Substitutions in a nanobody designed against a CSD domain-containing protein

The target, a CSD domain-containing protein or one domain of it: MVKGTVKWFNATKGYGFLSTEDGQDVFVHFSALEDNGEFRTLDEGQAVEFEIVEGEKGPQASNVVKL

The starting design, a nanobody (VHH) of 126 residues: QVQLVESGGGLVQAGGSLRLSCAASGRIPNKIGMGWFRQAPGKEREIVGAIVIPIGFPYYADSVRGRVTISRDYAQNTVYLQMNSLKPEDTAVYYCAALVILDDDGGRQRPKREYWGQGTQVTVSS

The site lay mostly in the target's loops, covering Ala11 to Lys13, Asp35 and Gly37 to Glu44, with Trp8 and Gly14 in strands and Phe30 in a helix. Residues are numbered sequentially along each chain, without an antibody numbering scheme. All structures and outcomes here were computed, not measured, and real binding may differ. Each trial was made on the running best and compared with it, beginning with the starting design, which could not be placed on the target with confidence.

Trial 1 made the substitution F57I in CDR2 and gave a poorer predicted binder. The position stayed hydrophobic but traded a flat ring for a smaller, branched side chain. Neither version had a reliable pose, so the loss could not be traced to a contact.

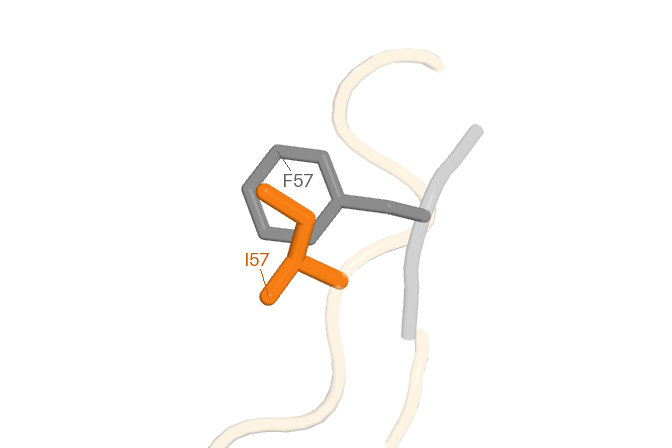
F57I, with the old side chain in gray and the new one in orange; target residues, blue in the close-ups, are too distant to be drawn here. The close-ups each come from a single predicted structure, whose polar contacts are dashed; only those that persist from model to model count as bonds in the text.

Trial 2, G107S in CDR3, left predicted binding about the same. Serine adds a hydroxyl and restricts the backbone more than glycine does, but the nanobody's placement remained uncertain, and the substitution was not kept.

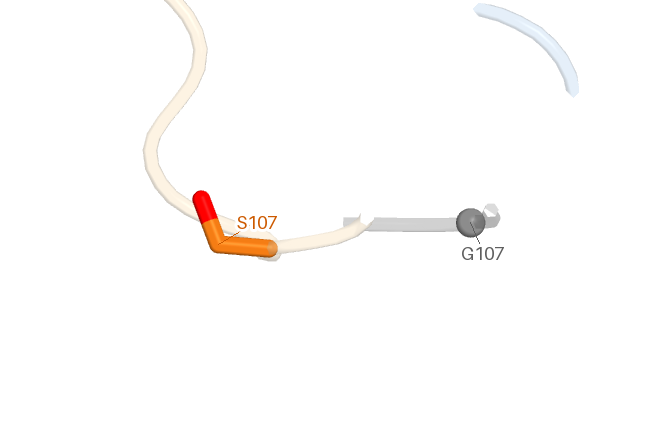
G107S, with the old binder laid onto the new pose and no target residue near enough to draw.

Trial 3 paired I53F in CDR2 with R108K in CDR3, and the pair was expected to hurt. One enlarged a hydrophobic side chain, while the other kept a positive charge but gave up the guanidinium group. With no dependable pose before or after, neither could be singled out as the cause.

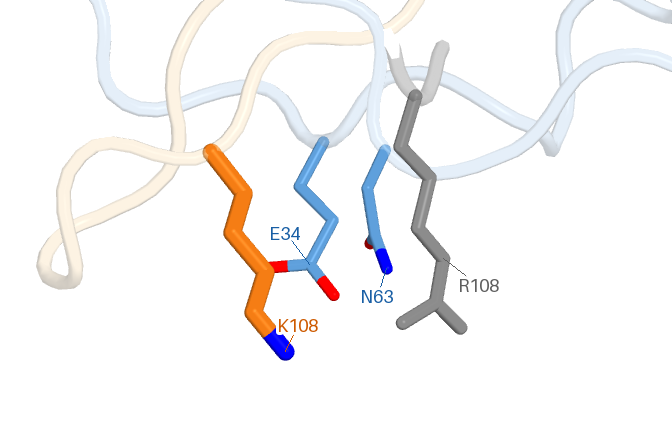
R108K with target Glu34 and Asn63, the old binder laid onto the new pose.

In trial 4, Y59W in CDR2 and R108G in CDR3 produced a poorer predicted binder. Tryptophan brought a larger ring without tyrosine's hydroxyl, and glycine removed a charged side chain altogether. The complex was still too uncertain to show which mattered.

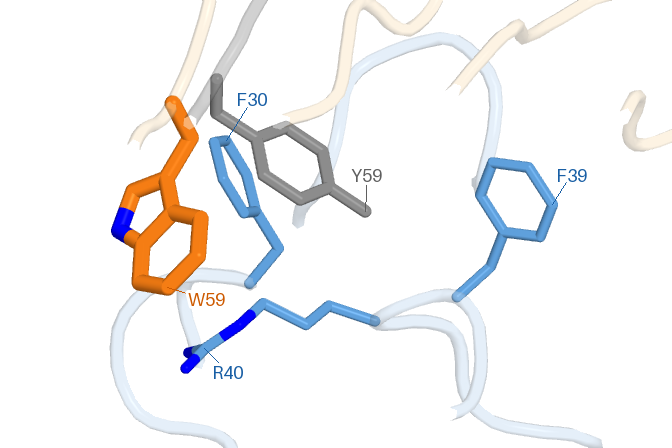
Y59W with target Phe30, Phe39 and Arg40.

Trial 5 combined Y59L in CDR2 with L99Y and Q109P in CDR3, a set that was expected to hurt binding. It took an aromatic ring from one loop and added a ring and a backbone constraint to the other. No trustworthy pose emerged to explain the result, and the starting design remained the running best.

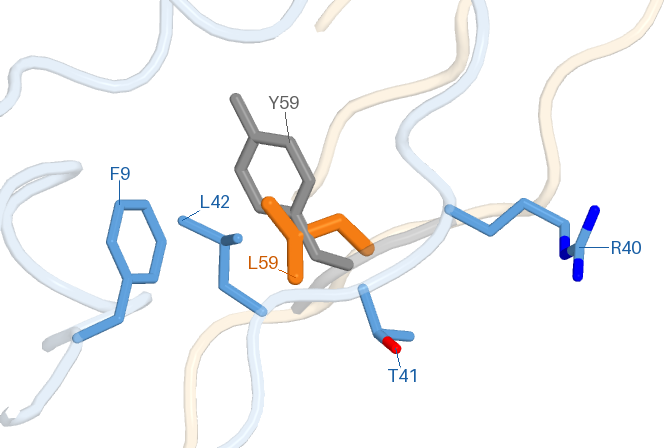
Y59L with target Phe9, Arg40, Thr41 and Leu42, the old binder laid onto the new pose.

Trial 6, L102E in CDR3, was expected to help. The nanobody could now be placed, with its Val52 against target Thr12 and its Glu114 against target Phe39, yet Glu102 itself made no consistent contact with the target. The benefit may have been indirect: a carboxylate prefers water where leucine prefers burial, which could have altered how the loop lay. L102E was carried forward.

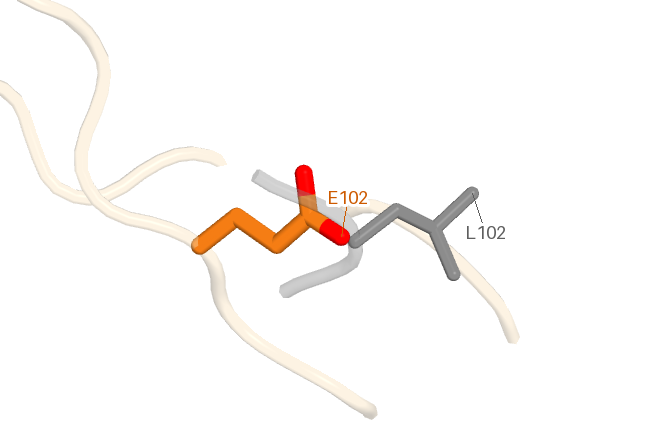
L102E, with the old binder laid onto the new pose and no target residue within drawing range.

Trial 7 introduced V52M in CDR2 and yielded a better predicted binder. Valine had rested against target Thr12, whereas the longer, more flexible methionine found no lasting partner, and binder Glu114 also lost its contact with target Phe39. These losses did not explain the improvement. V52M joined L102E in the running best.

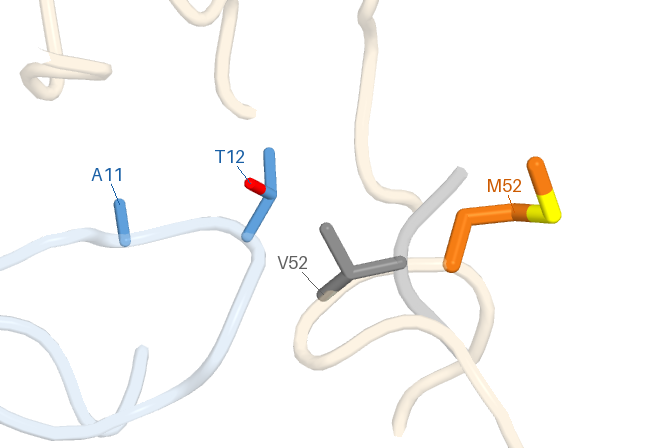
V52M with target Ala11 and Thr12.

In trial 8, G33Q in CDR1 was expected to hurt. Glycine had only grazed target Phe39, while glutamine lay against that residue and hydrogen-bonded to the backbone of target Ala11. Elsewhere, however, binder Arg45 came away from target Gly37, the backbone of binder Ile47 lost its hydrogen bond to target Asp35, and binder Gln109 lost its bond to target Asn10. The local gain seems to have cost more across the rest of the interface, and the running best stayed as it was.

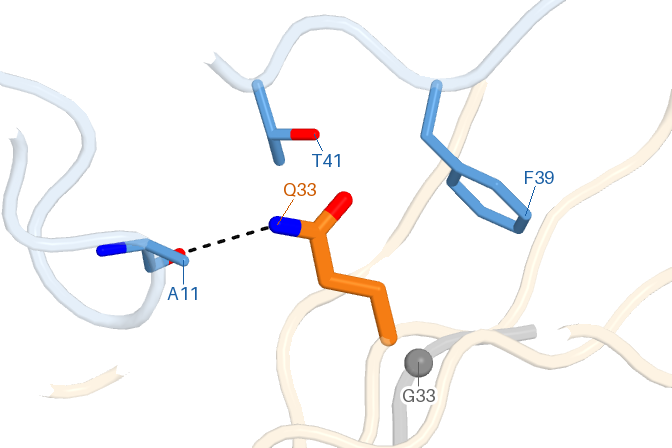
G33Q with target Ala11, Phe39 and Thr41.

Trial 9 combined G33Q with P54A in CDR2 and R108Y in CDR3, and gave a far better predicted binder. The pose shifted. Gln33 again lay against target Phe39, but its amide now hydrogen-bonded to the backbone of target Arg40. Pro54 had leaned on target Phe30, whereas Ala54 only brushed target Thr12. Arg108 had formed a salt bridge with target Glu44, whereas Tyr108 had no persistent contact.

In the new arrangement, binder Ile32 settled against target Ala11 and Thr12. Target Gly37 changed partners, leaving binder Phe37 and Arg45 and forming a backbone-to-backbone hydrogen bond with binder Ile47. Since G33Q alone had been unfavorable on the same background, one or both of its companions were needed. Perhaps releasing the old contacts at positions 54 and 108 let the nanobody move to where glutamine fitted, but no single substitution could take the credit. All three were carried forward.

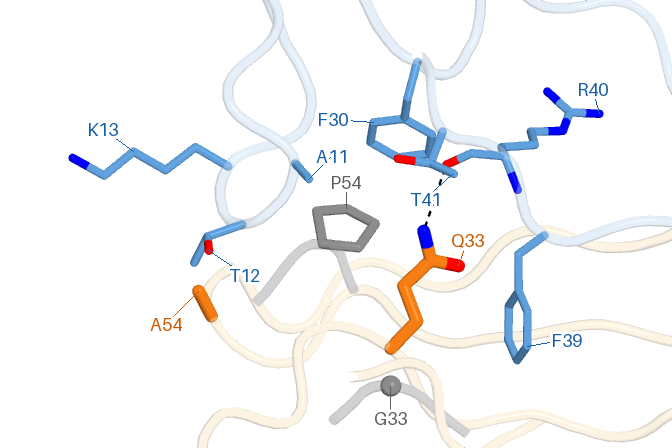
G33Q and P54A with target Ala11, Thr12, Lys13, Phe30, Phe39, Arg40 and Thr41.

Trial 10, A98Y in CDR3, resulted in a poorer predicted binder. Despite its size, tyrosine made only the same marginal contact with target Phe39 that alanine had. Binder Gln33 gained packing against target Arg40, and binder Phe37 and Arg45 returned to target Gly37, but binder Ile47 lost both its backbone hydrogen bond with Gly37 and its packing against target Gly37 and Glu38. The added bulk probably disturbed the fit of the framework against this loop. Ala98 was retained.

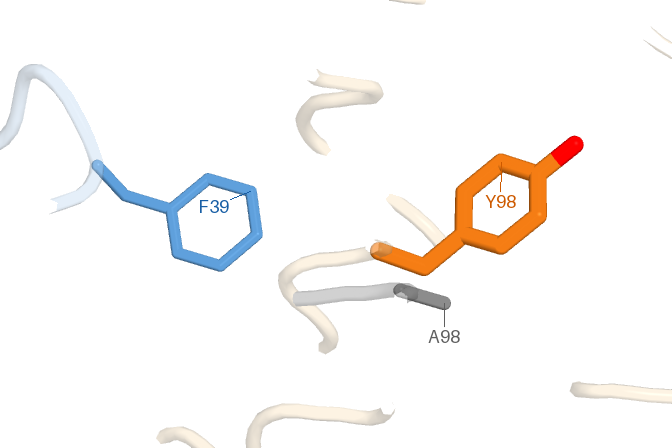
A98Y with target Phe39.

Trial 11 made F57I in CDR2 and E114K in CDR3, which together were expected to help. Isoleucine sat against target Phe30, as phenylalanine had. Glu114 had scarcely reached target Phe39, while Lys114 packed against it and formed a salt bridge with target Glu38. Lysine suits such a spot, with methylene groups to lay beside a ring and a positive tip for the neighboring acid. That made the charge reversal the likelier contributor, although it was never tested alone, and F57I had been tested alone only in a design without a reliable pose. Both entered the running best.

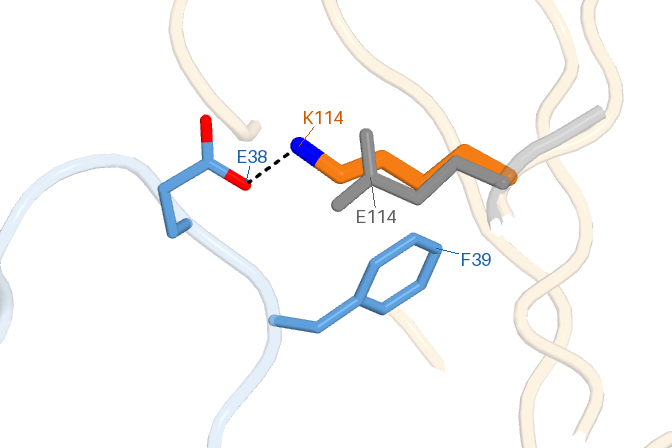
E114K with target Glu38 and Phe39.

In trial 12, the CDR3 substitutions D105S, G106S and P111E made no appreciable difference to predicted binding. None of these positions engaged the target steadily, before or after. Binder Lys112 gained a hydrogen bond to target Thr41, apparently without net benefit, and the set was not kept.

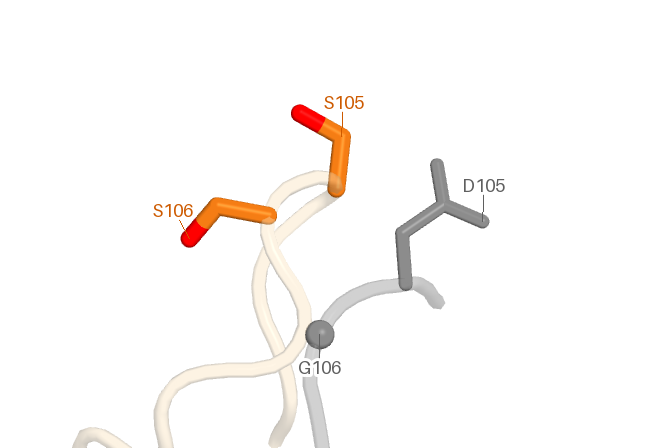
G106S and D105S, with no target residue close enough to draw.

Trial 13, D103P in CDR3, was expected neither to help nor to hurt. It removed a negative charge and constrained the backbone, but neither residue held a contact with the target. The running best kept Asp103.

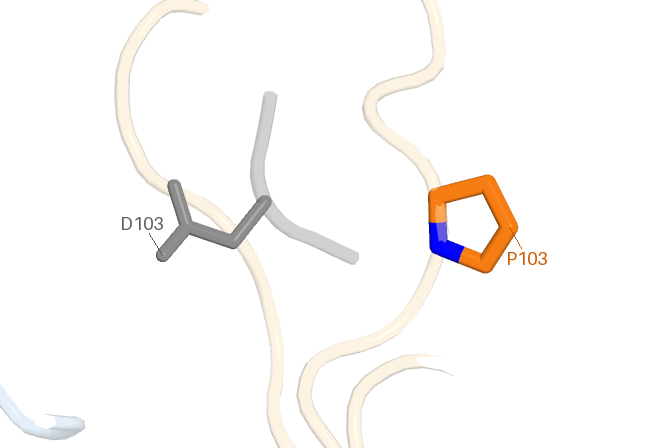
D103P, with the old binder laid onto the new pose and no target residue near enough to show.

Trial 14 put P29S into CDR1 and gave a comparable predicted binder. Neither proline nor serine had a regular partner on the target, and the extra backbone freedom seemed to matter little. The substitution was set aside.

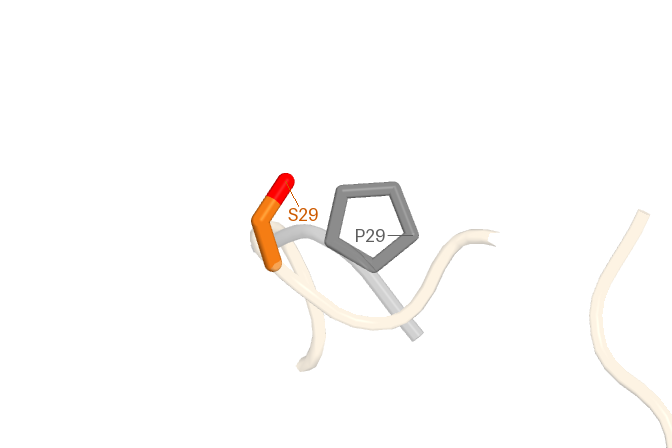
P29S, with no target residue within drawing range.

With I28T in CDR1, trial 15 left predicted binding essentially unchanged. Threonine kept the branched shape and added polarity, at a position that had no stable target contact in either form. Ile28 stayed.

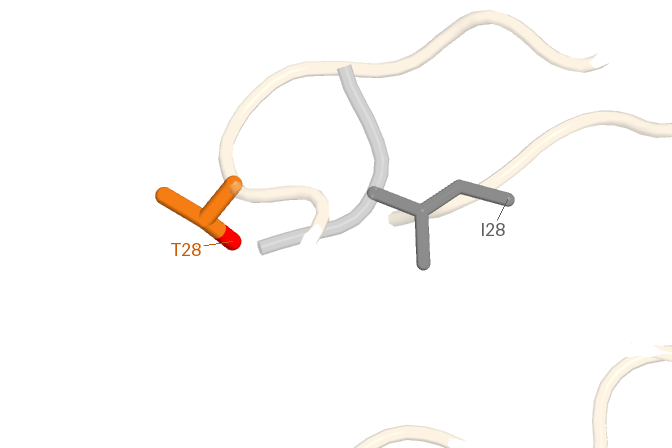
I28T, with no target residue close enough to appear.

Trial 16 combined K31I in CDR1 with D105S in CDR3 and was expected to be about neutral. A positive and a negative charge were removed, but neither the old nor the new side chains consistently met the target. The running best was unchanged.

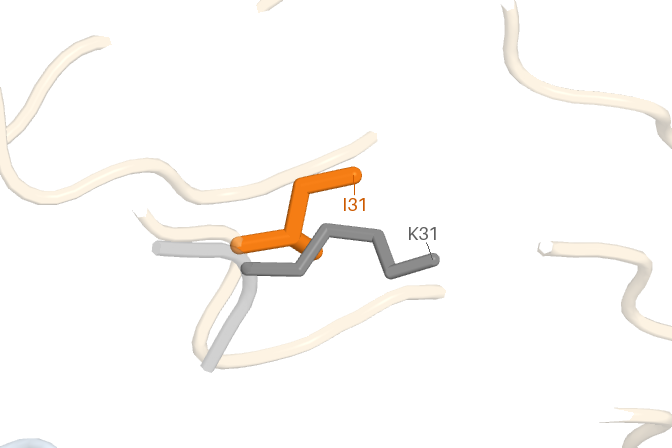
K31I, with no target residue near enough to draw.

The best design overall came from trial 11 and carried G33Q, V52M, P54A, F57I, L102E, R108Y and E114K. It was a far better predicted binder than the starting design, with a confidently modelled interface.

Its sequence: QVQLVESGGGLVQAGGSLRLSCAASGRIPNKIQMGWFRQAPGKEREIVGAIMIAIGIPYYADSVRGRVTISRDYAQNTVYLQMNSLKPEDTAVYYCAALVIEDDDGGYQRPKRKYWGQGTQVTVSS

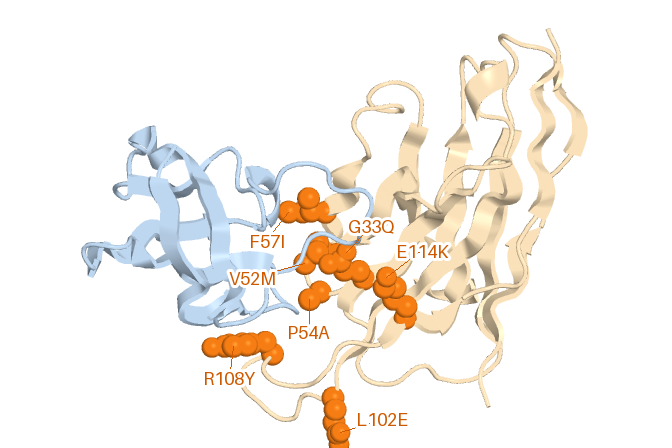
The whole final complex, with the target in pale blue, the binder in pale orange and the side chains that differ from the start as orange spheres.

The predictions favored, above all, a binder that surrounded target Phe39. In the best design, binder Phe37, Ile47, Ala50, Ala97 and Leu99 supplied hydrophobic surface around it, joined by the long side chains of Gln33 and Lys114. Binder Met52, Ile57 and Tyr59 formed another nonpolar patch against target Phe30, while binder Ile32 covered target Ala11 and Thr12, and binder Tyr108 met target Trp8. Met52 and Tyr108 had shown no steady contact when introduced, so a residue's role could change as the rest of the design did.

Around this core, the predictions favored hydrogen bonds to the target's loop backbone, from the amide of Gln33 and the hydroxyl of Tyr59 to target Arg40, and between the main chains of binder Ile47 and target Gly37. They also favored positive side chains opposite the target's acids, with binder Lys114 at Glu38 and binder Lys112 at Asp43. The charge match was imperfect: binder Asp62 lay near target Asp35, to which its backbone hydrogen-bonded, and binder Arg65 lay near target Arg40. Neither binder position was tested.

The changes to avoid, on these predictions, were a bulky ring at binder position 98 and glutamine at 33 without its accompanying substitutions, both of which cost Ile47 a backbone hydrogen bond. Replacing Tyr59 was also unfavorable, though it was tried only in combinations and without a reliable pose. Substitutions at the non-contacting binder positions 28, 29, 31, 103, 105, 106 and 111 offered little. The favored binder had hydrophobic cover for target Phe39 and Phe30, polar groups reaching the loop backbone, and lysines facing the nearby acids.